Interviewer: The target is a cyclin from Blepharisma stoltei, and the binder is a 65-residue minibinder.

Target sequence: MSSILEAVAFILENYSKYSSCSEENVRLFFEQAKIPSISMYDYLAYLNTYTHCSEHCYVLSLIYVERLISNFRKYIFDNISLHKLFLIGLVVAAKYSEDKYYKNSYYAKVGGIQVSDFNNLEKKFLMLLDFDLYISNEQYEHFTDTIKSTVRAIRRQNYKIMENAHINNELASVS

Starting design: MIPERVERLATYLAKTFLDQTETEEDLIDFFDTALEEFIRKYSDEYKEKVKEIFTELFEKILSKF

This is the structural model for those sequences.
């Protein structure tokens, strides 16, 4: 679980870099978005502690959020943070794909949201996705394979950057 | 026969609505927004099964009040 949480958090933190959405849709979403002080990783670790959602649900929520932003042409969510939007997607995924889940009053408490507001956000989320919640096994596996290879490539690139910075610092100190 | 993806969505809506409904206002709000859009989208393709599922849902919810 923690490695998938790290990967999902990393993708969300670098969303504009790794999203298949147009730069305009990403820009429009983030211009209106509220930026919380908690990191995405710490937030997802918190959610993992209290929502008891499976790894599958976190991947589904990422897919739903990407679909929502890719169709973002209308200002529907005022000042919503990416953190809160992901929580809504996580709960939608759990209700759609899991046999057991909590009431919205519980999830609203976890997210610090009034239950009436949570219910309204869920309805807006579903309507914006046009109720298209089904993800085939093939789509899911393709998306998870892409996530895994992206994280590996970034980790490999970061390692090379750290090595090059060390070498460059040594060269600069000699010259 | 109704596709699994539509049946699972209908089940989601039914369970979530039963779990959330504490007042008649909750029921009306759900029907006036999310459920109406869902029925309109899917009723042309799977008309009789969608109607059957949501009729059963509606009757079950009314029996709570």
């Amino acid at each position: 679980m923690s490695s998938i949480l790290e990967a999902v958090a990393f993708i969300l933190e670098n969303y504009s870099k790794y999203s298949s959405c147009s730069e305009e849709n990403v820009r429009l979403f983030f211009e209106q978005a509220k930026i919380p002080s908690i990191s995405m990783y710490d937030y997802l670790a918190y959610l993992n502690t209290y929502t008891h959602c499976s790894e599958h649900c976190y991947v589904l929520s990422l897919i739903y959020v990407e679909r929502l932003i890719s169709n973002f042409r209308k200002y529907i969510f005022d000042n919503i943070s990416l953190h809160k939007l992901f929580l809504i997607g996580l709960v939608v995924a759990a209700k759609y794909s899991e046999d057991k889940y909590y009431k919205n009053s519980y999830y609203a408490k976890v997210g610090g949201i009034q239950v009436s507001d949570f219910n309204n956000l869920e309805k807006k989320f579903l309507m914006l996705l046009d109720f298209d919640l089904y993800i085939s096994n093939e789509q899911y596996e393709h998306f998870t394979d892409t996530i895994k290879s992206t994280v590996r490539a970034i980790r490999r690139q970061n390692y090379k950057i750290m090595e090059n910075a060390h070498i460059n610092n040594e060269l600069a100190s000699v010259s | 026969m109704i596709p699994e993806r539509v049946e699972r969505l209908a089940t989601y809506l039914a369970k979530t609505f039963l779990d959330q409904t504490e007042t008649e206002e909750d029921l009306i709000d759900f029907f006036d927004t999310a459920l109406e859009e869902f029925i309109r989208k899917y009723s042309d393709e799977y008309k009789e099964k969608v109607k059957e599922i949501f009729t059963e849902l509606f009757e079950k919810i009314l029996s709570k009040f």

How does this design sit on the target?

Designer: On the binder's first helix, R5, R8, L9, Y12 and T16 meet a target surface that includes K95, Y96, E122, L126, F131 and Y134. Binder loop residues D19 and Q20 reach target K103 and N119. On the second helix, E37 lies against target F131, while D29 and K41 form salt bridges. Throughout, residues numbered above 65 belong to the target. All structures and affinity changes here are computed predictions, with no measurement behind them.

Interviewer: With that design as the template, what do R8K and E22K do together?

Designer: Affinity is expected to stay about the same. Lysine at position 8 still rests on target Y96 but loses arginine's hydrogen bond to its backbone. Loop position 22 has no lasting contact with either charge. The template stays.

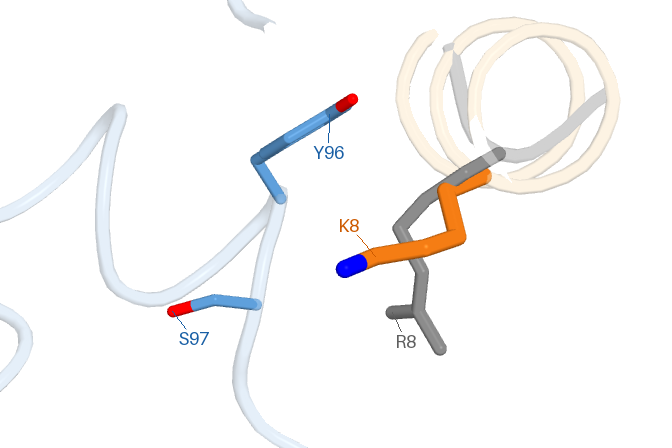
R8K near target Y96 and S97, with the old side chain in gray, the new one in orange and target residues in blue. Here and below, any dashes link polar atoms that lie close in one sampled model; the text counts only contacts that most of the models share.

Interviewer: What about Y12D with K15Y, both on the first helix?

Designer: That mutant is expected to reduce affinity. Y12 lies against target V92, K95, L126 and L133 and hydrogen bonds to E122, while K15 only grazes Y101. The mutant cannot be placed reliably. A short, charged aspartate probably suits that largely nonpolar site poorly, though the two mutations are not separated here.

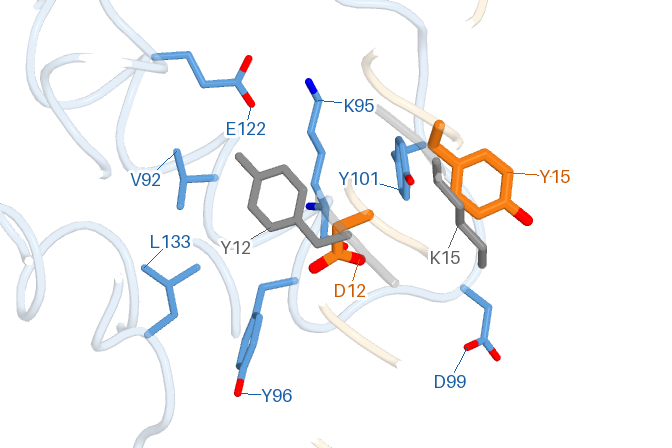
Y12D and K15Y, laid onto the template's pose, near target V92, K95, Y101 and E122.

Interviewer: And Y12A alone?

Designer: It too is predicted to reduce affinity, again with no dependable placement. Alanine removes the ring and hydroxyl without adding charge, which suggests that losing tyrosine is enough to unsettle the interface.

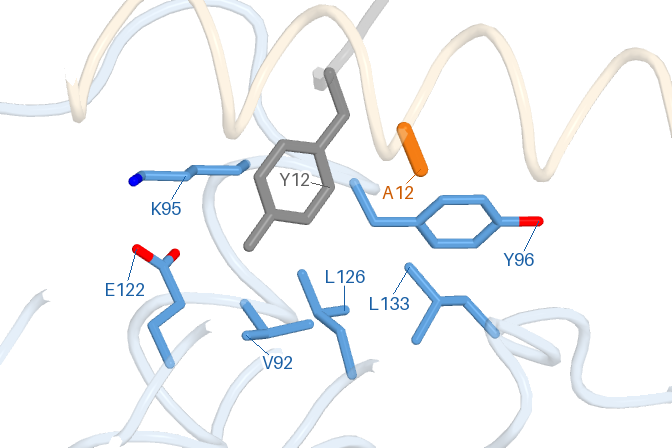
Y12A among target V92, K95, Y96, E122, L126 and L133.

Interviewer: What happens with D19E in the loop?

Designer: No real change in affinity is expected. Aspartate touches target K103, whereas the longer glutamate finds no steady partner, so that contact seems to contribute little. D19 stays.

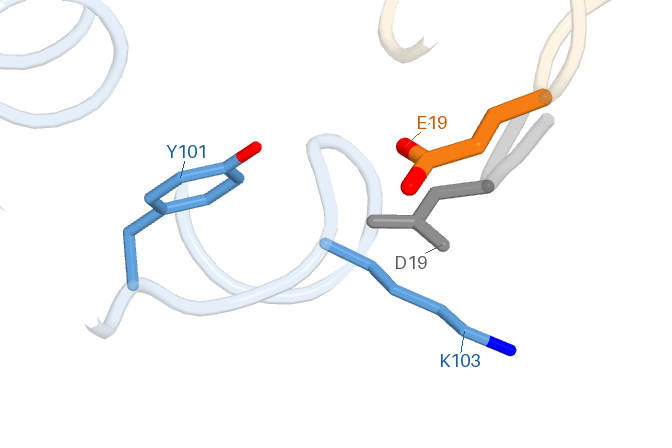
D19E beside target Y101 and K103.

Interviewer: How does K15F fare?

Designer: Predicted affinity holds about level. Like lysine, phenylalanine only brushes target Y101, so a nearby aromatic ring does not become a close partner. The mutation is not kept.

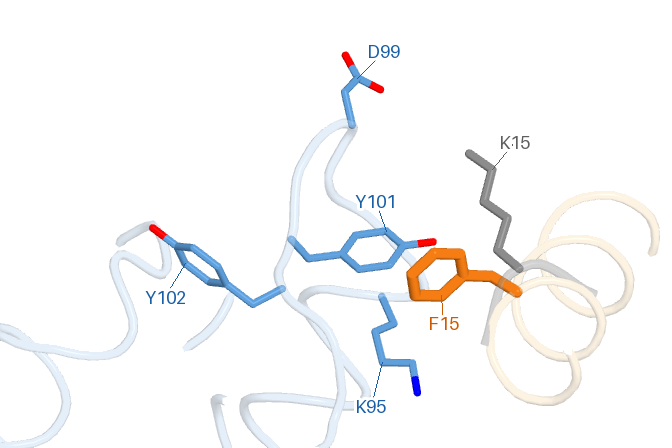
K15F near target K95, D99, Y101 and Y102.

Interviewer: And L9R with L13Q?

Designer: The pair is expected to reduce affinity. On the first helix, L9 nestles against target F131 and L133, and L13 skims L126. The mutant's position is uncertain, but polar side chains plausibly pay a price for shedding water against this hydrophobic patch.

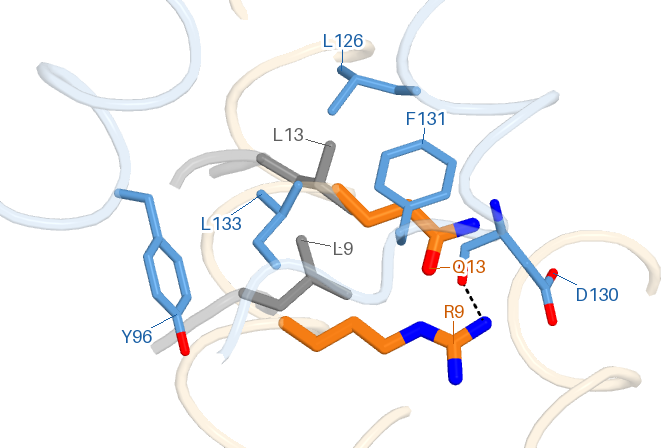
L9R and L13Q facing target Y96, L126, F131 and L133.

Interviewer: What do R8M and K15P do?

Designer: They are predicted to reduce affinity, and no trustworthy bound arrangement emerges. Methionine cannot make R8's hydrogen bond to target Y96, although the R8K mutant tolerates that loss. Proline may distort the first helix, but neither mutation is tested alone.

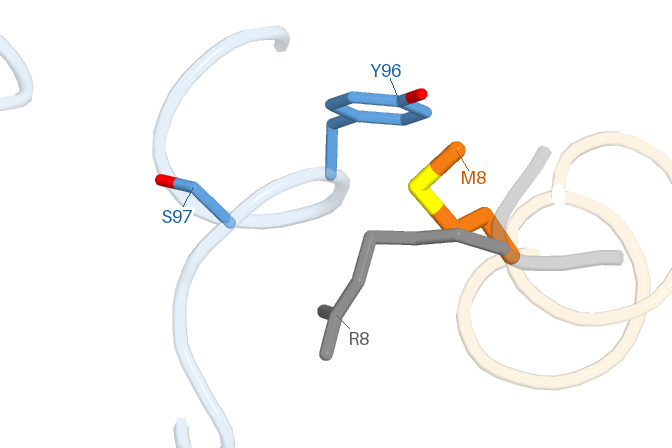
R8M, laid onto the template's pose, near target Y96 and S97.

Interviewer: On the second helix, what about E37L?

Designer: It is expected to enhance affinity greatly. Glutamate touches only target F131, whereas leucine reaches M127, D130 and F131. The likely benefit is a nonpolar side chain against methionine and phenylalanine, with no negative charge beside D130. Binder F30 also gains contact with K123 and F131, and A34 with F131. The first helix gives up the R5 and T16 hydrogen bonds and L9's contact with L133. This mutant becomes the template.

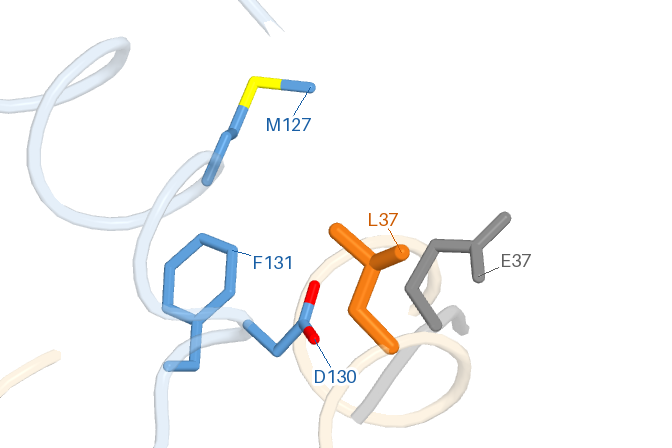
E37L, with the old binder laid onto the new pose, near target M127, D130 and F131.

Interviewer: What does Y12V do on this template?

Designer: Reduced affinity is predicted. Valine keeps target Y96, L126 and L133 but loses V92, K95 and the hydrogen bond to E122. New contacts from binder E4, R8 and K15 apparently do not compensate. Being hydrophobic seems insufficient here without tyrosine's reach.

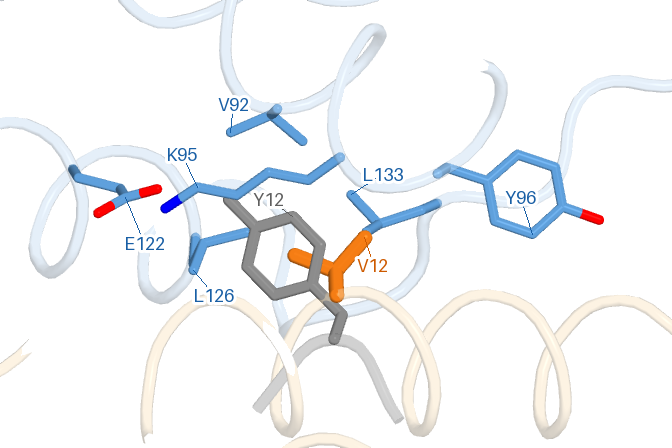
Y12V among target V92, K95, Y96, E122, L126 and L133.

Interviewer: And R5P together with R40L?

Designer: This mutant is expected to reduce affinity. Proline, early in the first helix, keeps the contact with target Y134 and gains a backbone hydrogen bond to Y96. On the second helix, leucine gives up R40's salt bridge to D130, and L37 loses M127 and D130. That loosening may be the cause, though proline cannot be cleared.

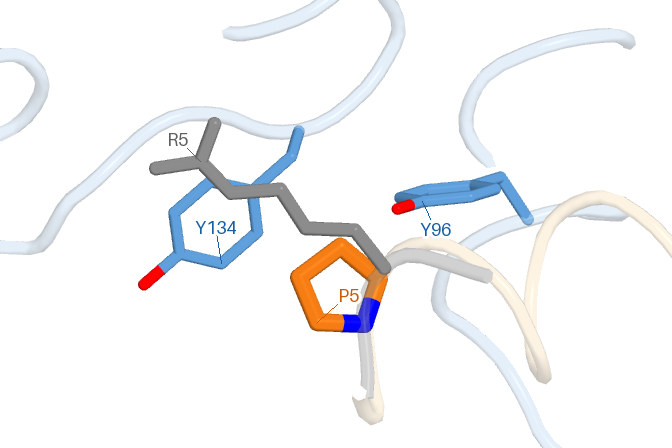
R5P beside target Y96 and Y134.

Interviewer: What comes of T21F in the loop?

Designer: It is predicted to enhance affinity, and it joins E37L in the template. Threonine has no lasting contact, and phenylalanine only grazes target K123, which explains little. The effect may be indirect, since binder T16 regains its hydrogen bond to K95 and F30 now meets M127.

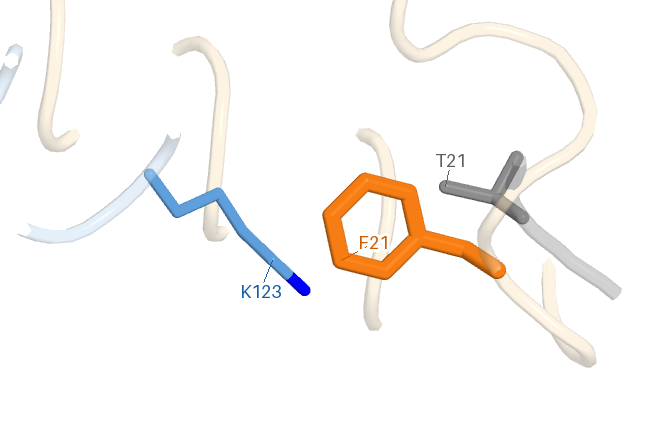
T21F near target K123.

Interviewer: How about T16Y, on the first helix?

Designer: The expected effect is reduced affinity. Tyrosine leans on target K95 and Y101, and binder K15 gains a salt bridge to D99. However, threonine's hydrogen bond to K95 disappears, and Y12 no longer sits snugly against E122. The larger ring may disturb its neighbor's fit.

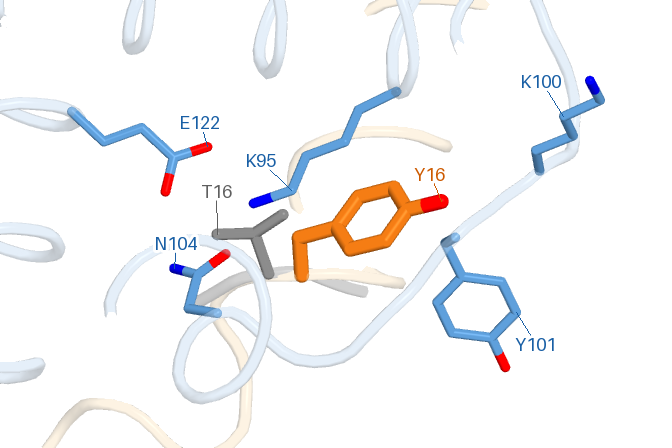
T16Y near target K95, Y101, N104 and E122.

Interviewer: What about P3A with F38Y?

Designer: Together they are expected to enhance affinity, and both enter the template. Position 3 has no steady contact before or after. On the second helix, tyrosine keeps phenylalanine's contact with target F131 and adds D132, while binder R40 forms a salt bridge to D130. A ring with a polar tip plausibly suits this boundary between nonpolar and acidic surface, but P3A may share the credit.

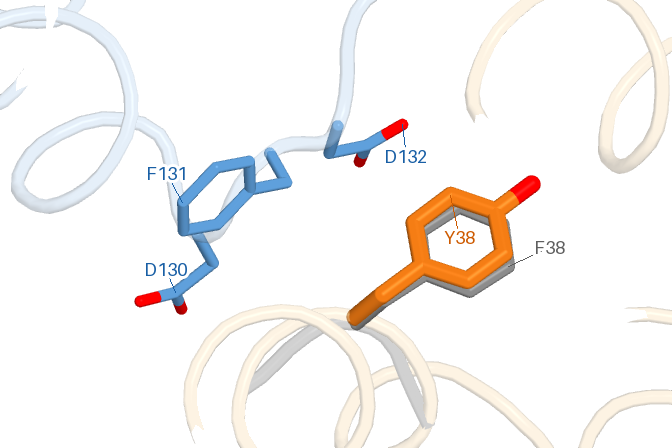
F38Y beside target D130, F131 and D132.

Interviewer: And L9V with T16I?

Designer: That pair is predicted to reduce affinity sharply. Leucine rests on target F131, while the shorter valine hardly reaches it or Y96. Isoleucine touches E122 but has no hydroxyl to bond with K95. Binder F17 also loses E122, K123 and L126, although K15 and Q20 gain contacts. The first helix seems to sit differently, and either mutation could be responsible.

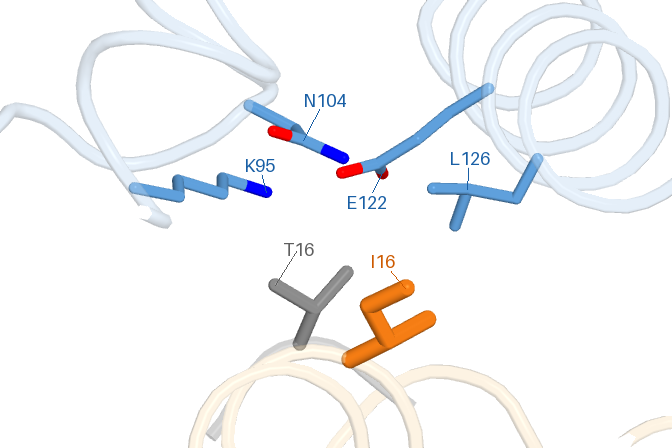
T16I near target K95, N104, E122 and L126.

Interviewer: What does L37F do?

Designer: It is expected to reduce affinity. Phenylalanine meets target M127, D130 and F131 just as leucine does, but binder F30 loses M127. The bulkier, stiffer ring may keep the second helix from settling as closely.

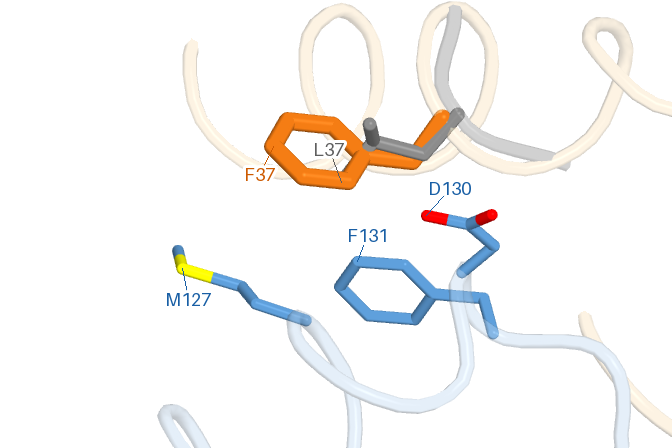
L37F against target M127, D130 and F131.

Interviewer: And K41T, further along that helix?

Designer: Predicted affinity is essentially unchanged. Threonine still touches target D132 but loses the salt bridge to it, and R40's bridge to D130 goes too. These charge pairs seem dispensable, perhaps because water competes for them. The template keeps K41.

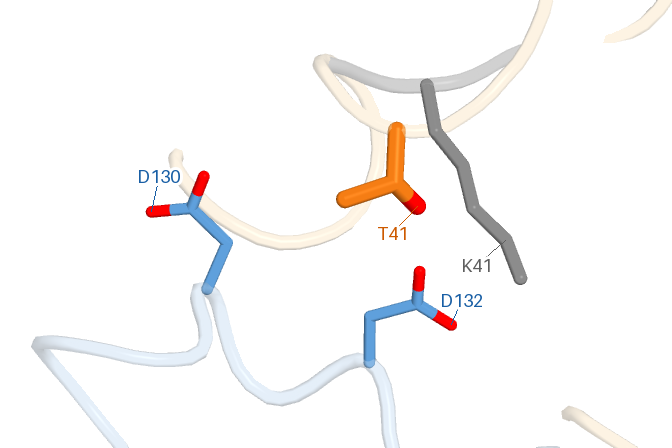
K41T beside target D130 and D132.

Interviewer: How does Y12W fare?

Designer: A large reduction in affinity is expected. Tryptophan keeps target K95, Y96, L126 and L133 and hydrogen bonds to the K95 backbone, but it loses V92 and both the contact and the hydrogen bond with E122. Binder T16 now touches K95 without bonding to it. The wider ring apparently cannot reproduce tyrosine's fit.

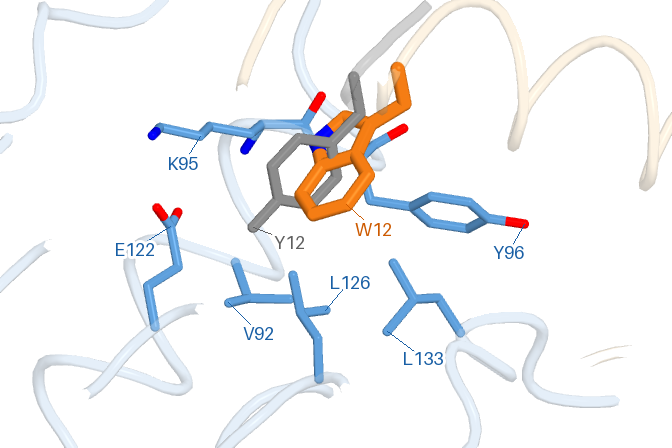
Y12W among target V92, K95, Y96, E122, L126 and L133.

Interviewer: Which design comes out best overall?

Designer: The template carrying P3A, T21F, E37L and F38Y. It is expected to enhance affinity greatly over the start, and its interface is modelled with confidence.

Final design: MIAERVERLATYLAKTFLDQFETEEDLIDFFDTALELYIRKYSDEYKEKVKEIFTELFEKILSKF

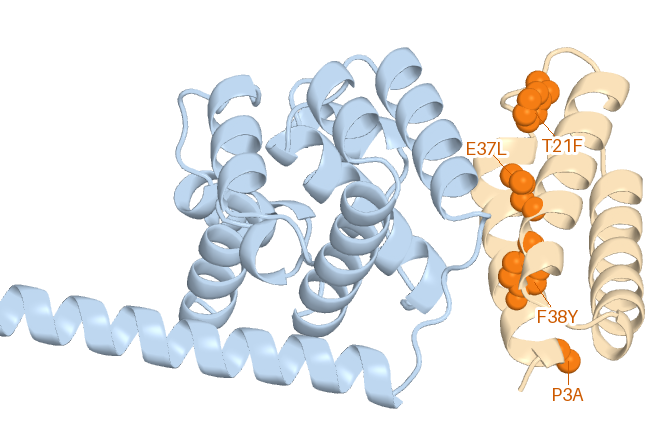
The whole final complex, with the target in pale blue, the binder in pale orange and side chains that differ from the start as orange spheres.

Interviewer: So what does this target want from a binder?

Designer: The predictions favor nonpolar cover over target M127 and F131. Leucine at binder position 37 does better there than glutamate or phenylalanine, and L9, L13, F30, A34 and Y38 join it around F131. They also favor tyrosine at position 12, whose ring lies among V92, K95, L126 and L133 while it hydrogen bonds to E122. Nearby, a small hydrogen-bonding threonine suits position 16, and F17 covers E122, K123 and L126. Phenylalanine at 21 is favored, as is Y38 together with A3.

Peripheral polar contacts from positions 8, 19 and 41 appear more forgiving. The predictions argue against shrinking or enlarging Y12 and against rings at 16 or 37. Less certainly, because those mutations come in pairs, they discourage polar residues at 9 and 13, a shorter side chain at 9, and proline in the first helix.